The target is acylphosphatase from an unclassified Candidatus Hydrogenedentes, possibly just one domain of it.

Target sequence: MFDVLHVVVSGRVQGVGFRYAAHAEAVSLGLTGWIRNRADGSVEARFEGARNPLEQILAWCRQGPAWASVTGVVHEWSHAENKHETFEIRR

Starting minibinder: QSEFYIDVELPPEVADDRVSFLRDVFRALNGDSDSVVVEERSSSSDGSVRVLLRFLILSEEARELYEDFLEDMNEYFEEEGEAPIQWSVR

Co-folded model of the target and the binder:
């Protein structure tokens, strides 16, 4: 059983390197899952792992990389029996 | 091992921030805190700053992700009417 954090990040968050910076952060924290751009201009991610690293990446998402301008983060906690093998950037 | 070259011209008022971001993303993806080997700056005739960055690539996966990142950024630059980032790998 793993903790799961699902986020949707709003603002100027597409085309500013958000997914790539988040990938680097997730890997550094030992997290798995995926991240993608949504058609509405937001970024959606699923992070899987231990609660403390997940809280850290949630805090990171509220800041984002230097070119991003985050205006909102919606999140939901859950659990899963299986996790992804890596952290994938979906195009 | 291979080397990733970035040749970019930037407005001078943002050049330091943008170069720092390019380095930070590379280091994060490549797992290397001191990967920039050469950073050269010169002024262009229109006042912009030309910056040449050379990174040592330790992993093929990092290279592929960084190329995807630059392509993503170039979509943004095109939308803003700015020149795209030029890059190559040796």
């Amino acid at each position: 059983m793993f903790d799961v954090l699902h986020v949707v990040v709003s603002g100027r968050v597409q085309g500013v390197g958000f997914r790539y910076a988040a990938h680097a952060e997730a890997v550094s924290l030992g997290l798995t899952g995926w991240i993608r751009n949504r058609a509405d201009g937001s970024v959606e991610a699923r992070f899987e792992g231990a609660r403390n690293p997940l809280e850290q990446i949630l805090a990171w998402c509220r800041q984002g990389p230097a070119w991003a301008s985050v205006t909102g983060v919606v999140h939901e906690w859950s659990h899963a029996e299986n996790k992804h093998e890596t952290f994938e950037i979906r195009r | 091992q291979s080397e990733f070259y970035i040749d970019v011209e930037l407005p001078p008022e943002v050049a330091d921030d943008r170069v720092s971001f390019l380095r930070d993303v590379f280091r994060a993806l490549n797992g290397d805190s001191d990967s920039v080997v050469v950073e050269e700056r010169s002024s262009s005739s229109d006042g912009s700053v030309r910056v040449l960055l050379r990174f040592l690539i330790l992993s093929e996966e990092a290279r592929e992700l960084y190329e995807d990142f630059l392509e993503d950024m170039n979509e943004y630059f095109e939308e803003e009417g700015e020149a795209p980032i030029q890059w190559s790998v040796r």

Every structure and every effect described here comes from computed prediction rather than measurement.

We begin with D72->E in the binder's second helix, where the aspartate rests against the target's G15 and Y20 and forms a salt bridge with its R19. Given this replacement, the mutant is expected to far surpass the starting design in binding. Glutamate keeps the bridge and the G15 contact, and adds hydrogen bonds to the target backbone at V16 and G17. Its extra methylene probably lets the carboxylate reach both the loop and the arginine. Elsewhere, contacts shift, with the binder's F77 now meeting the target's W67. This mutant becomes the template, the best design so far, on which we build and against which we compare.

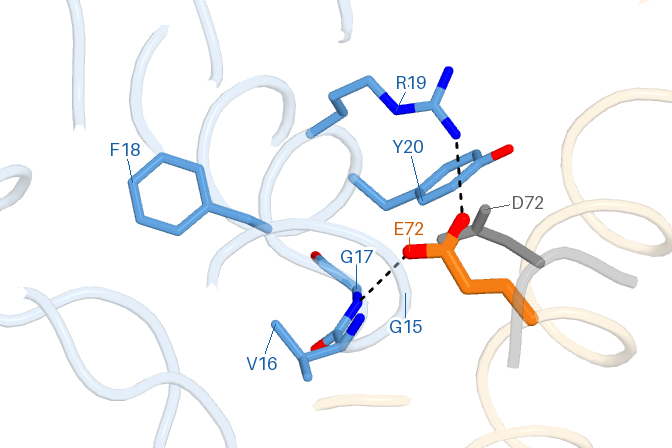
D72->E beside target residues G15 to Y20, with the old side chain gray, the new one orange and the target's residues blue. Each close-up shows one of several predicted models, with close polar atoms joined by dashes; some don't hold up in repeat predictions, and the text doesn't count them.

Next is D24->R, in the binder's first helix, where the aspartate only grazes the target's A24. Following this replacement, the binder is predicted to hold the target more tightly. Arginine settles against A24, and its positive charge may suit the target's nearby E25 better than an acid does. We carry R24 forward in the template.

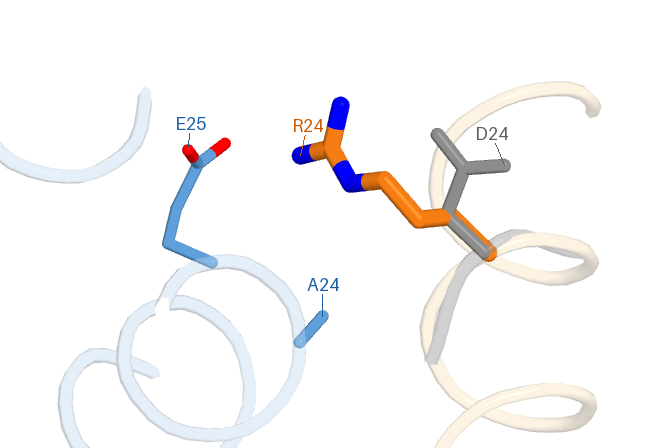
D24->R with the target's A24 and E25.

Now take E72->D. The binder's glutamate touches the target's G15, hydrogen-bonds to the backbone of V16 and G17, and pairs with R19. The computed binding call is a large loss. Aspartate retains the salt bridge and the G17 bond but loses the bond to V16, and the binder's F77 leaves the target's W67. The charge is unchanged, so reach is the likely problem. We keep E72.

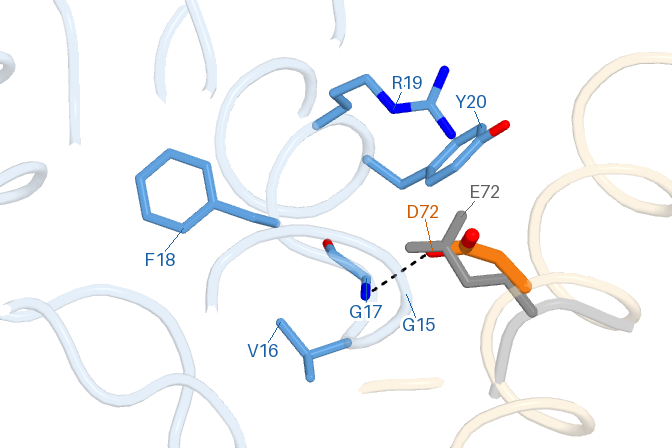
E72->D with target residues G15 to Y20.

With E72->N, we replace that same link to the target's loop and R19 with an amide. This mutant probably binds far worse. It yields no reliable bound arrangement, so we cannot describe its contacts, but asparagine is both shorter and neutral, and presumably cannot do the glutamate's job.

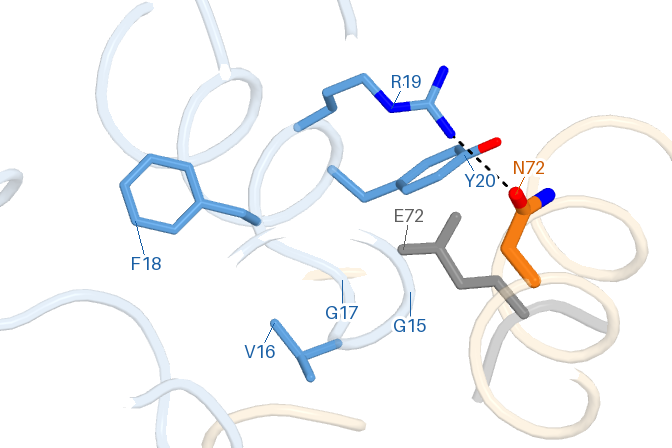
E72->N with target residues G15 to Y20.

Another change is made to the binder, E72->S, again at the residue that bonds to the target's V16, G17 and R19. The predicted outcome is a steep decline. Serine merely brushes G15, V16 and G17, and the binder's L29 loses the target's H23. A short, uncharged hydroxyl seems a poor substitute for an extended carboxylate.

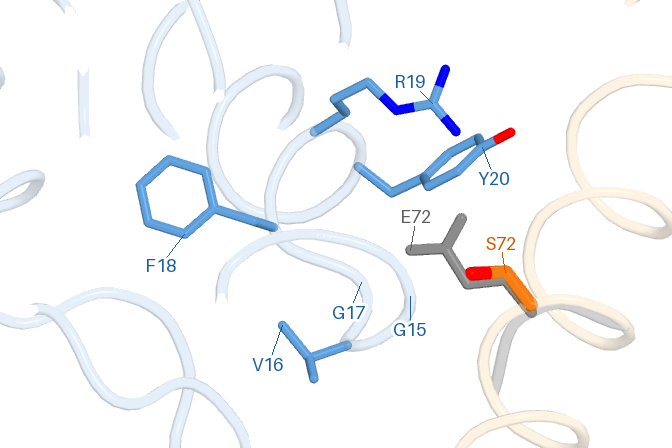
E72->S with target residues G15 to Y20.

We turn to F69->A in the binder's second helix, where the phenylalanine lies against the target's Y20. All told, this mutant is modelled to bind much more weakly. Alanine still touches Y20, and the binder's E72 picks up packing with the target's G17 and Y20. But a methyl group offers far less surface than a ring, which likely explains the cost. F69 stays.

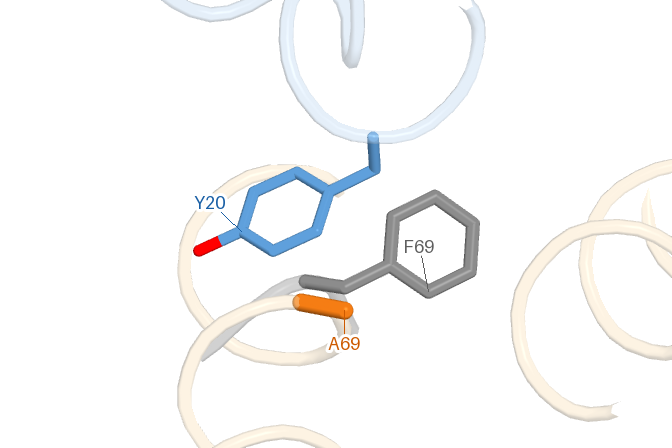
F69->A with the target's Y20.

Back in the first helix, L29->F replaces a leucine that sits against the target's H23. Given this replacement, the mutant is expected to fall short of the template in binding. Phenylalanine keeps H23 and also reaches the target's I89, so the contacts alone do not explain the drop. The rigid ring may simply fit less comfortably, and we keep leucine.

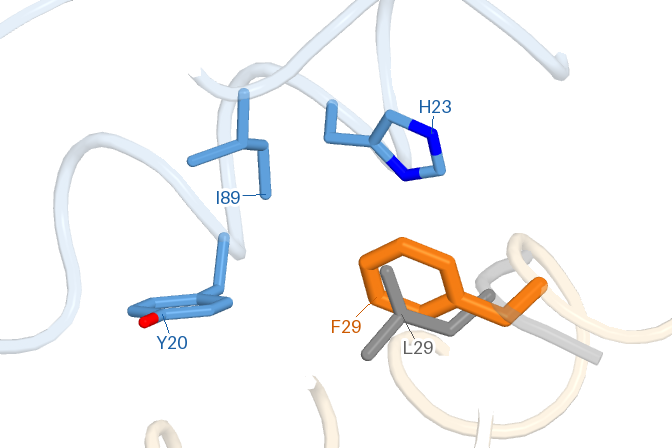
L29->F with the target's Y20, H23 and I89.

Consider F69->M, at the binder's ring that meets the target's Y20. Following this replacement, the binder is predicted to hold the target less tightly. Methionine touches Y20 and G17, and the binder's L10 and L22 gain the target's W67, but the binder's E72 loses its G15 contact and its hydrogen bond to V16. Taken with the alanine result, this suggests that hydrophobic bulk helps at position 69 and that the aromatic shape serves best. The template is unchanged.

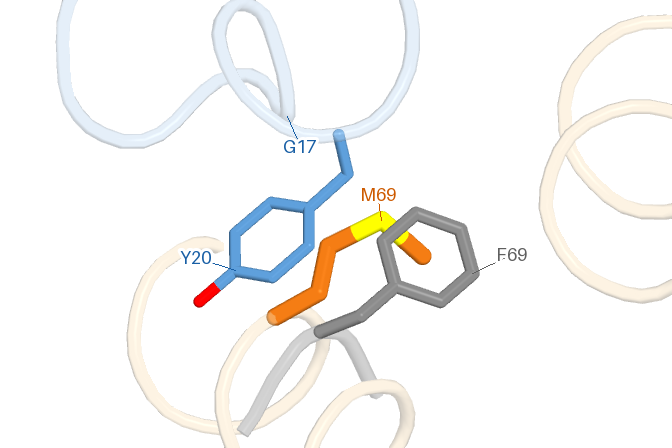
F69->M with the target's G17 and Y20.

Next comes A28->G in the binder's first helix, where the alanine's methyl group meets the target's A24. The computed binding call is a gain. Glycine only skims the target's H23, A24 and V27, and the binder's R24 stops packing against A24, though in this design it forms a salt bridge with the target's E25. Glycine usually destabilizes a helix, and the reason it helps is uncertain; perhaps removing the methyl eases a tight approach. G28 joins the template.

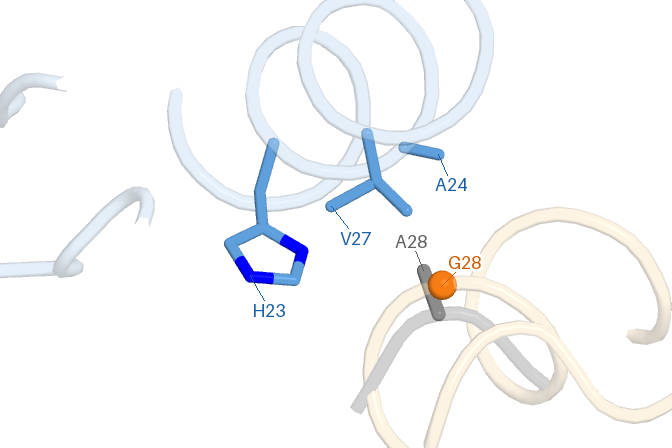
A28->G with the target's H23, A24 and V27.

On this template we try E72->D, with the glutamate still engaging the target's G15, V16, G17 and R19. The mutant probably binds far worse. Aspartate lies against G15 and Y20, but this time it makes neither the backbone hydrogen bonds nor the salt bridge. The shorter side chain apparently falls short in this background too, so E72 remains.

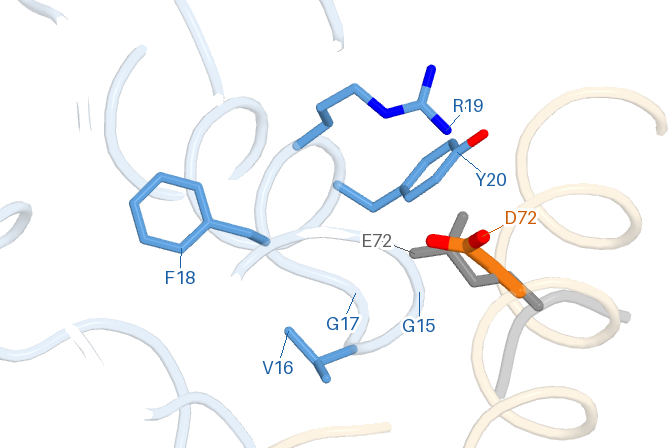
E72->D with target residues G15 to Y20.

A change is now made in the binder's first helix, R18->K, where the arginine leans on the target's W67. The predicted outcome is a decline. Lysine preserves both the charge and the contact, so nothing obvious is lost. One possibility is that arginine's flat guanidinium group suits the tryptophan ring better than an amine does. We keep R18.

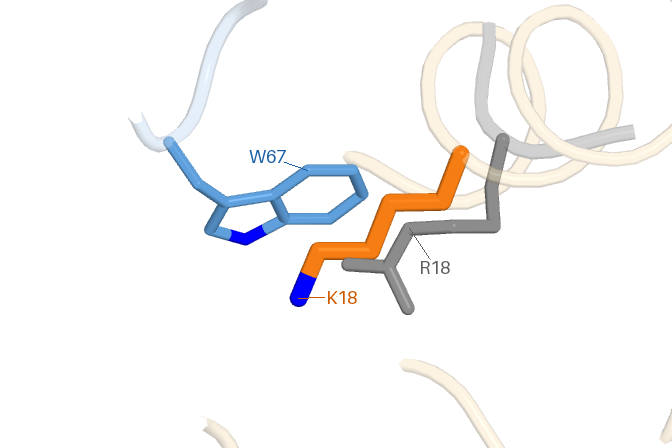
R18->K with the target's W67.

In the second helix, L65->I replaces a leucine that has only glancing contact with the target's Y20. All told, this mutant is modelled to bind more weakly. Isoleucine actually makes fuller contact with Y20, so the contacts offer no explanation. Its branching next to the backbone is less favorable in a helix, which may be the cost. Leucine stays.

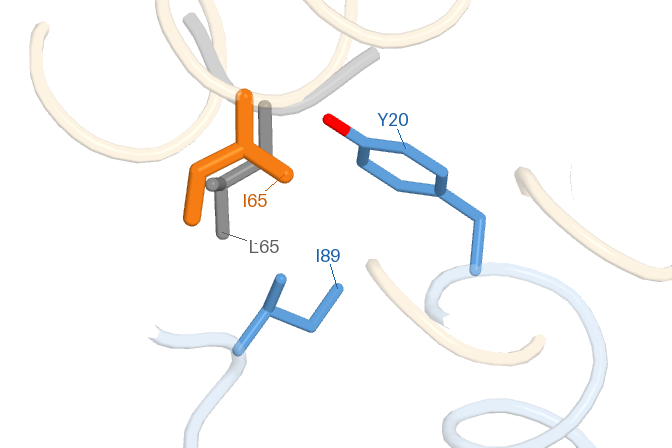
L65->I with the target's Y20 and I89.

We move to a loop of the binder for D32->M, where the aspartate rests against the target's V27. Given this replacement, the mutant is expected to trail the template in binding. Methionine might seem a natural partner for valine, yet it finds no lasting contact with the target. Aspartate may help shape the loop so that it reaches V27, and we retain it.

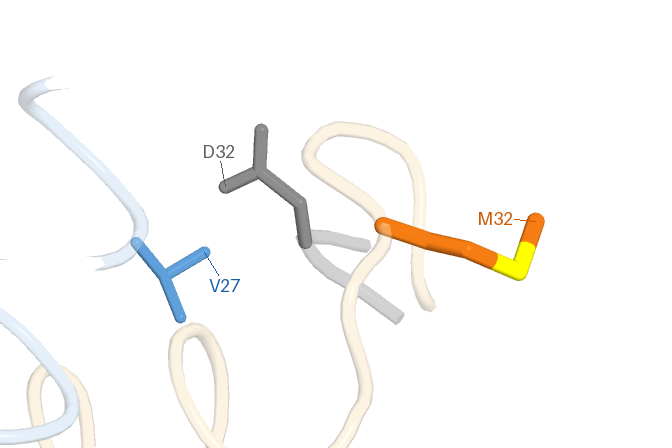
D32->M with the target's V27.

Now take E75->Q, at a second-helix glutamate with no persistent target contact. Following this replacement, the binder is predicted to hold the target about as tightly as the template does. Glutamine does not engage the target either, so this charge seems to matter little to the interface. The replacement is not carried forward.

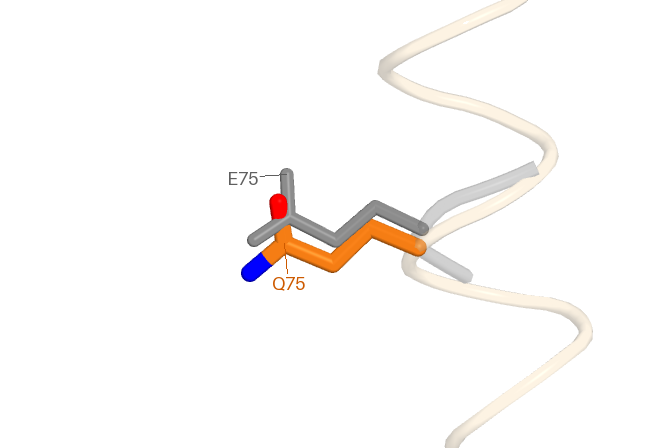
E75->Q, with no target residue close enough to be drawn.

Nearby, M73->V replaces a binder methionine that nestles against the target's V16 and W67. The computed binding call is a loss. Valine makes only faint contact with V16, G17 and W67, although the binder's F69 gains G17. Valine is hydrophobic too, but probably too short to fill the space between these partners. M73 stays.

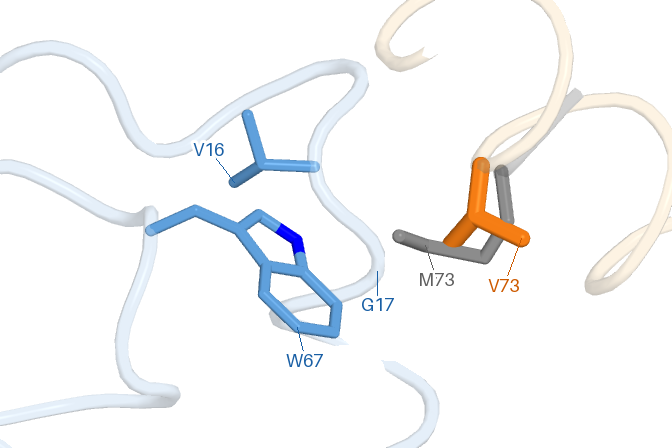
M73->V with the target's V16, G17 and W67.

One helical turn along, we have Y76->K, where the tyrosine spans the target's R12, V16 and W67. This mutant probably binds far worse. Lysine touches only G15. Despite some new packing elsewhere, the binder's E72 loses both backbone hydrogen bonds, and its E79 loses a salt bridge with the target's R12. Removing a broad ring and placing a positive charge near R12 likely unsettles the whole patch. We keep tyrosine.

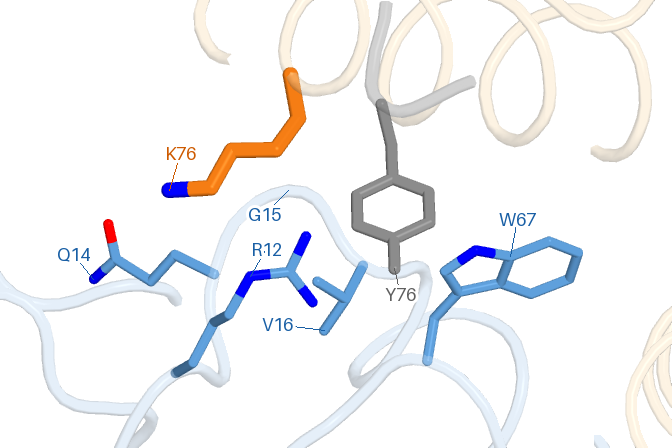
Y76->K with the target's R12, Q14, G15, V16 and W67.

We make a change in the binder's first helix, D17->A, at an aspartate with no consistent target partner. The predicted outcome is essentially no change in binding. Alanine has no such partner either, which suggests this side chain lies outside the working interface. The template keeps D17.

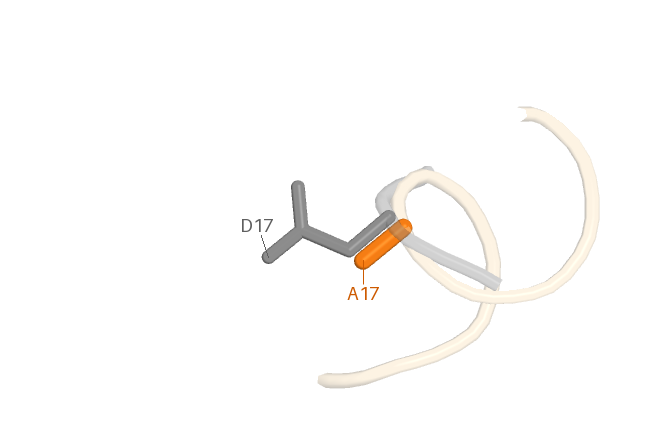
D17->A, with no target residue close enough to be drawn.

Next is D68->N in the binder's second helix, where the aspartate forms a salt bridge with the target's R91. All told, this mutant is modelled to bind much more weakly. Asparagine loses the bridge and just brushes the target's Y20 and R91. Since the two side chains are nearly the same size, the missing charge is the likely cause. D68 stays.

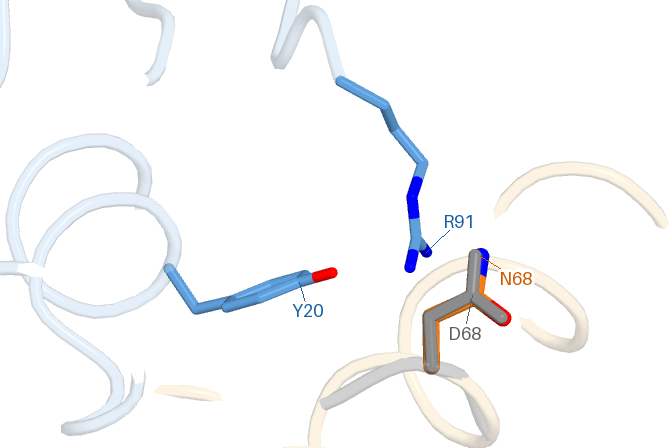
D68->N with the target's Y20 and R91.

Then we have E72->A, at the binder glutamate that touches the target's G15 and bonds to V16, G17 and R19. Given this replacement, the mutant is expected to fall far short of the template in binding. Alanine retains only a trace of contact with G15. It can form neither side-chain hydrogen bonds nor a salt bridge, which fits the idea that this site needs both length and negative charge.

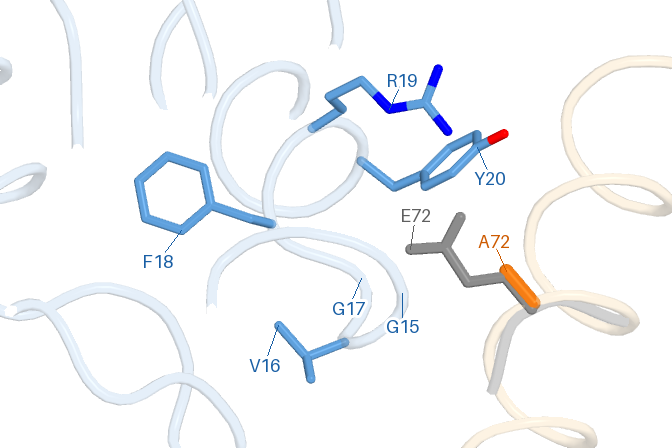
E72->A with target residues G15 to Y20.

The best design overall is therefore D72->E + D24->R + A28->G, predicted to bind far better than the starting design, with a confidently modelled interface.

Its sequence is: QSEFYIDVELPPEVADDRVSFLRRVFRGLNGDSDSVVVEERSSSSDGSVRVLLRFLILSEEARELYEDFLEEMNEYFEEEGEAPIQWSVR

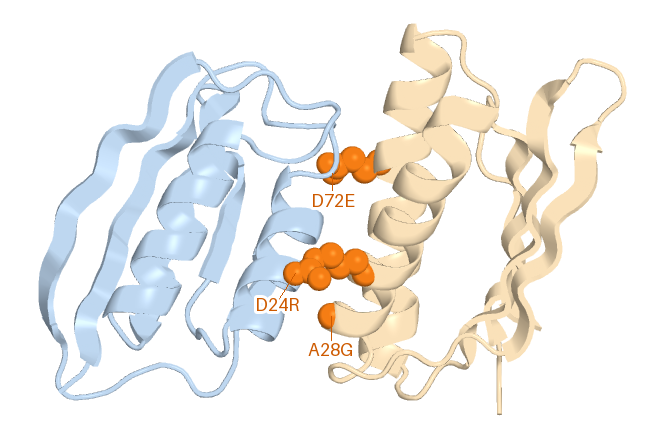
The whole final complex, with the target pale blue, the binder pale orange and the side chains that differ from the start as orange spheres.

So what does this target want? Above all, the predictions favor well-placed acids on the binder's second helix. Position 72 needs glutamate, which reaches the target backbone at V16 and G17 while pairing with R19. Position 68 needs its negative charge for the target's R91. The binder's E79 and E80 also pair with the target's R12, though neither was varied.

Between these charges, the predictions favor substantial packing groups: phenylalanine at 69 for the target's Y20, methionine at 73 for V16 and W67, and tyrosine at 76 for R12, V16 and W67. On the first helix they favor arginine at 18 against the target's W67, arginine at 24 near E25, glycine at 28 and leucine at 29 against H23. Aspartate at 32 and leucine at 65 also do better than the alternatives tried, while positions 17 and 75 tolerate their replacements.

The predictions argue against shortening the acid at 72, neutralizing 68 or 72, shrinking 69 or 73, and putting lysine at 76. They also caution against judging a replacement by added contact alone, since F29 and I65 each touch more of the target and are still expected to bind less well.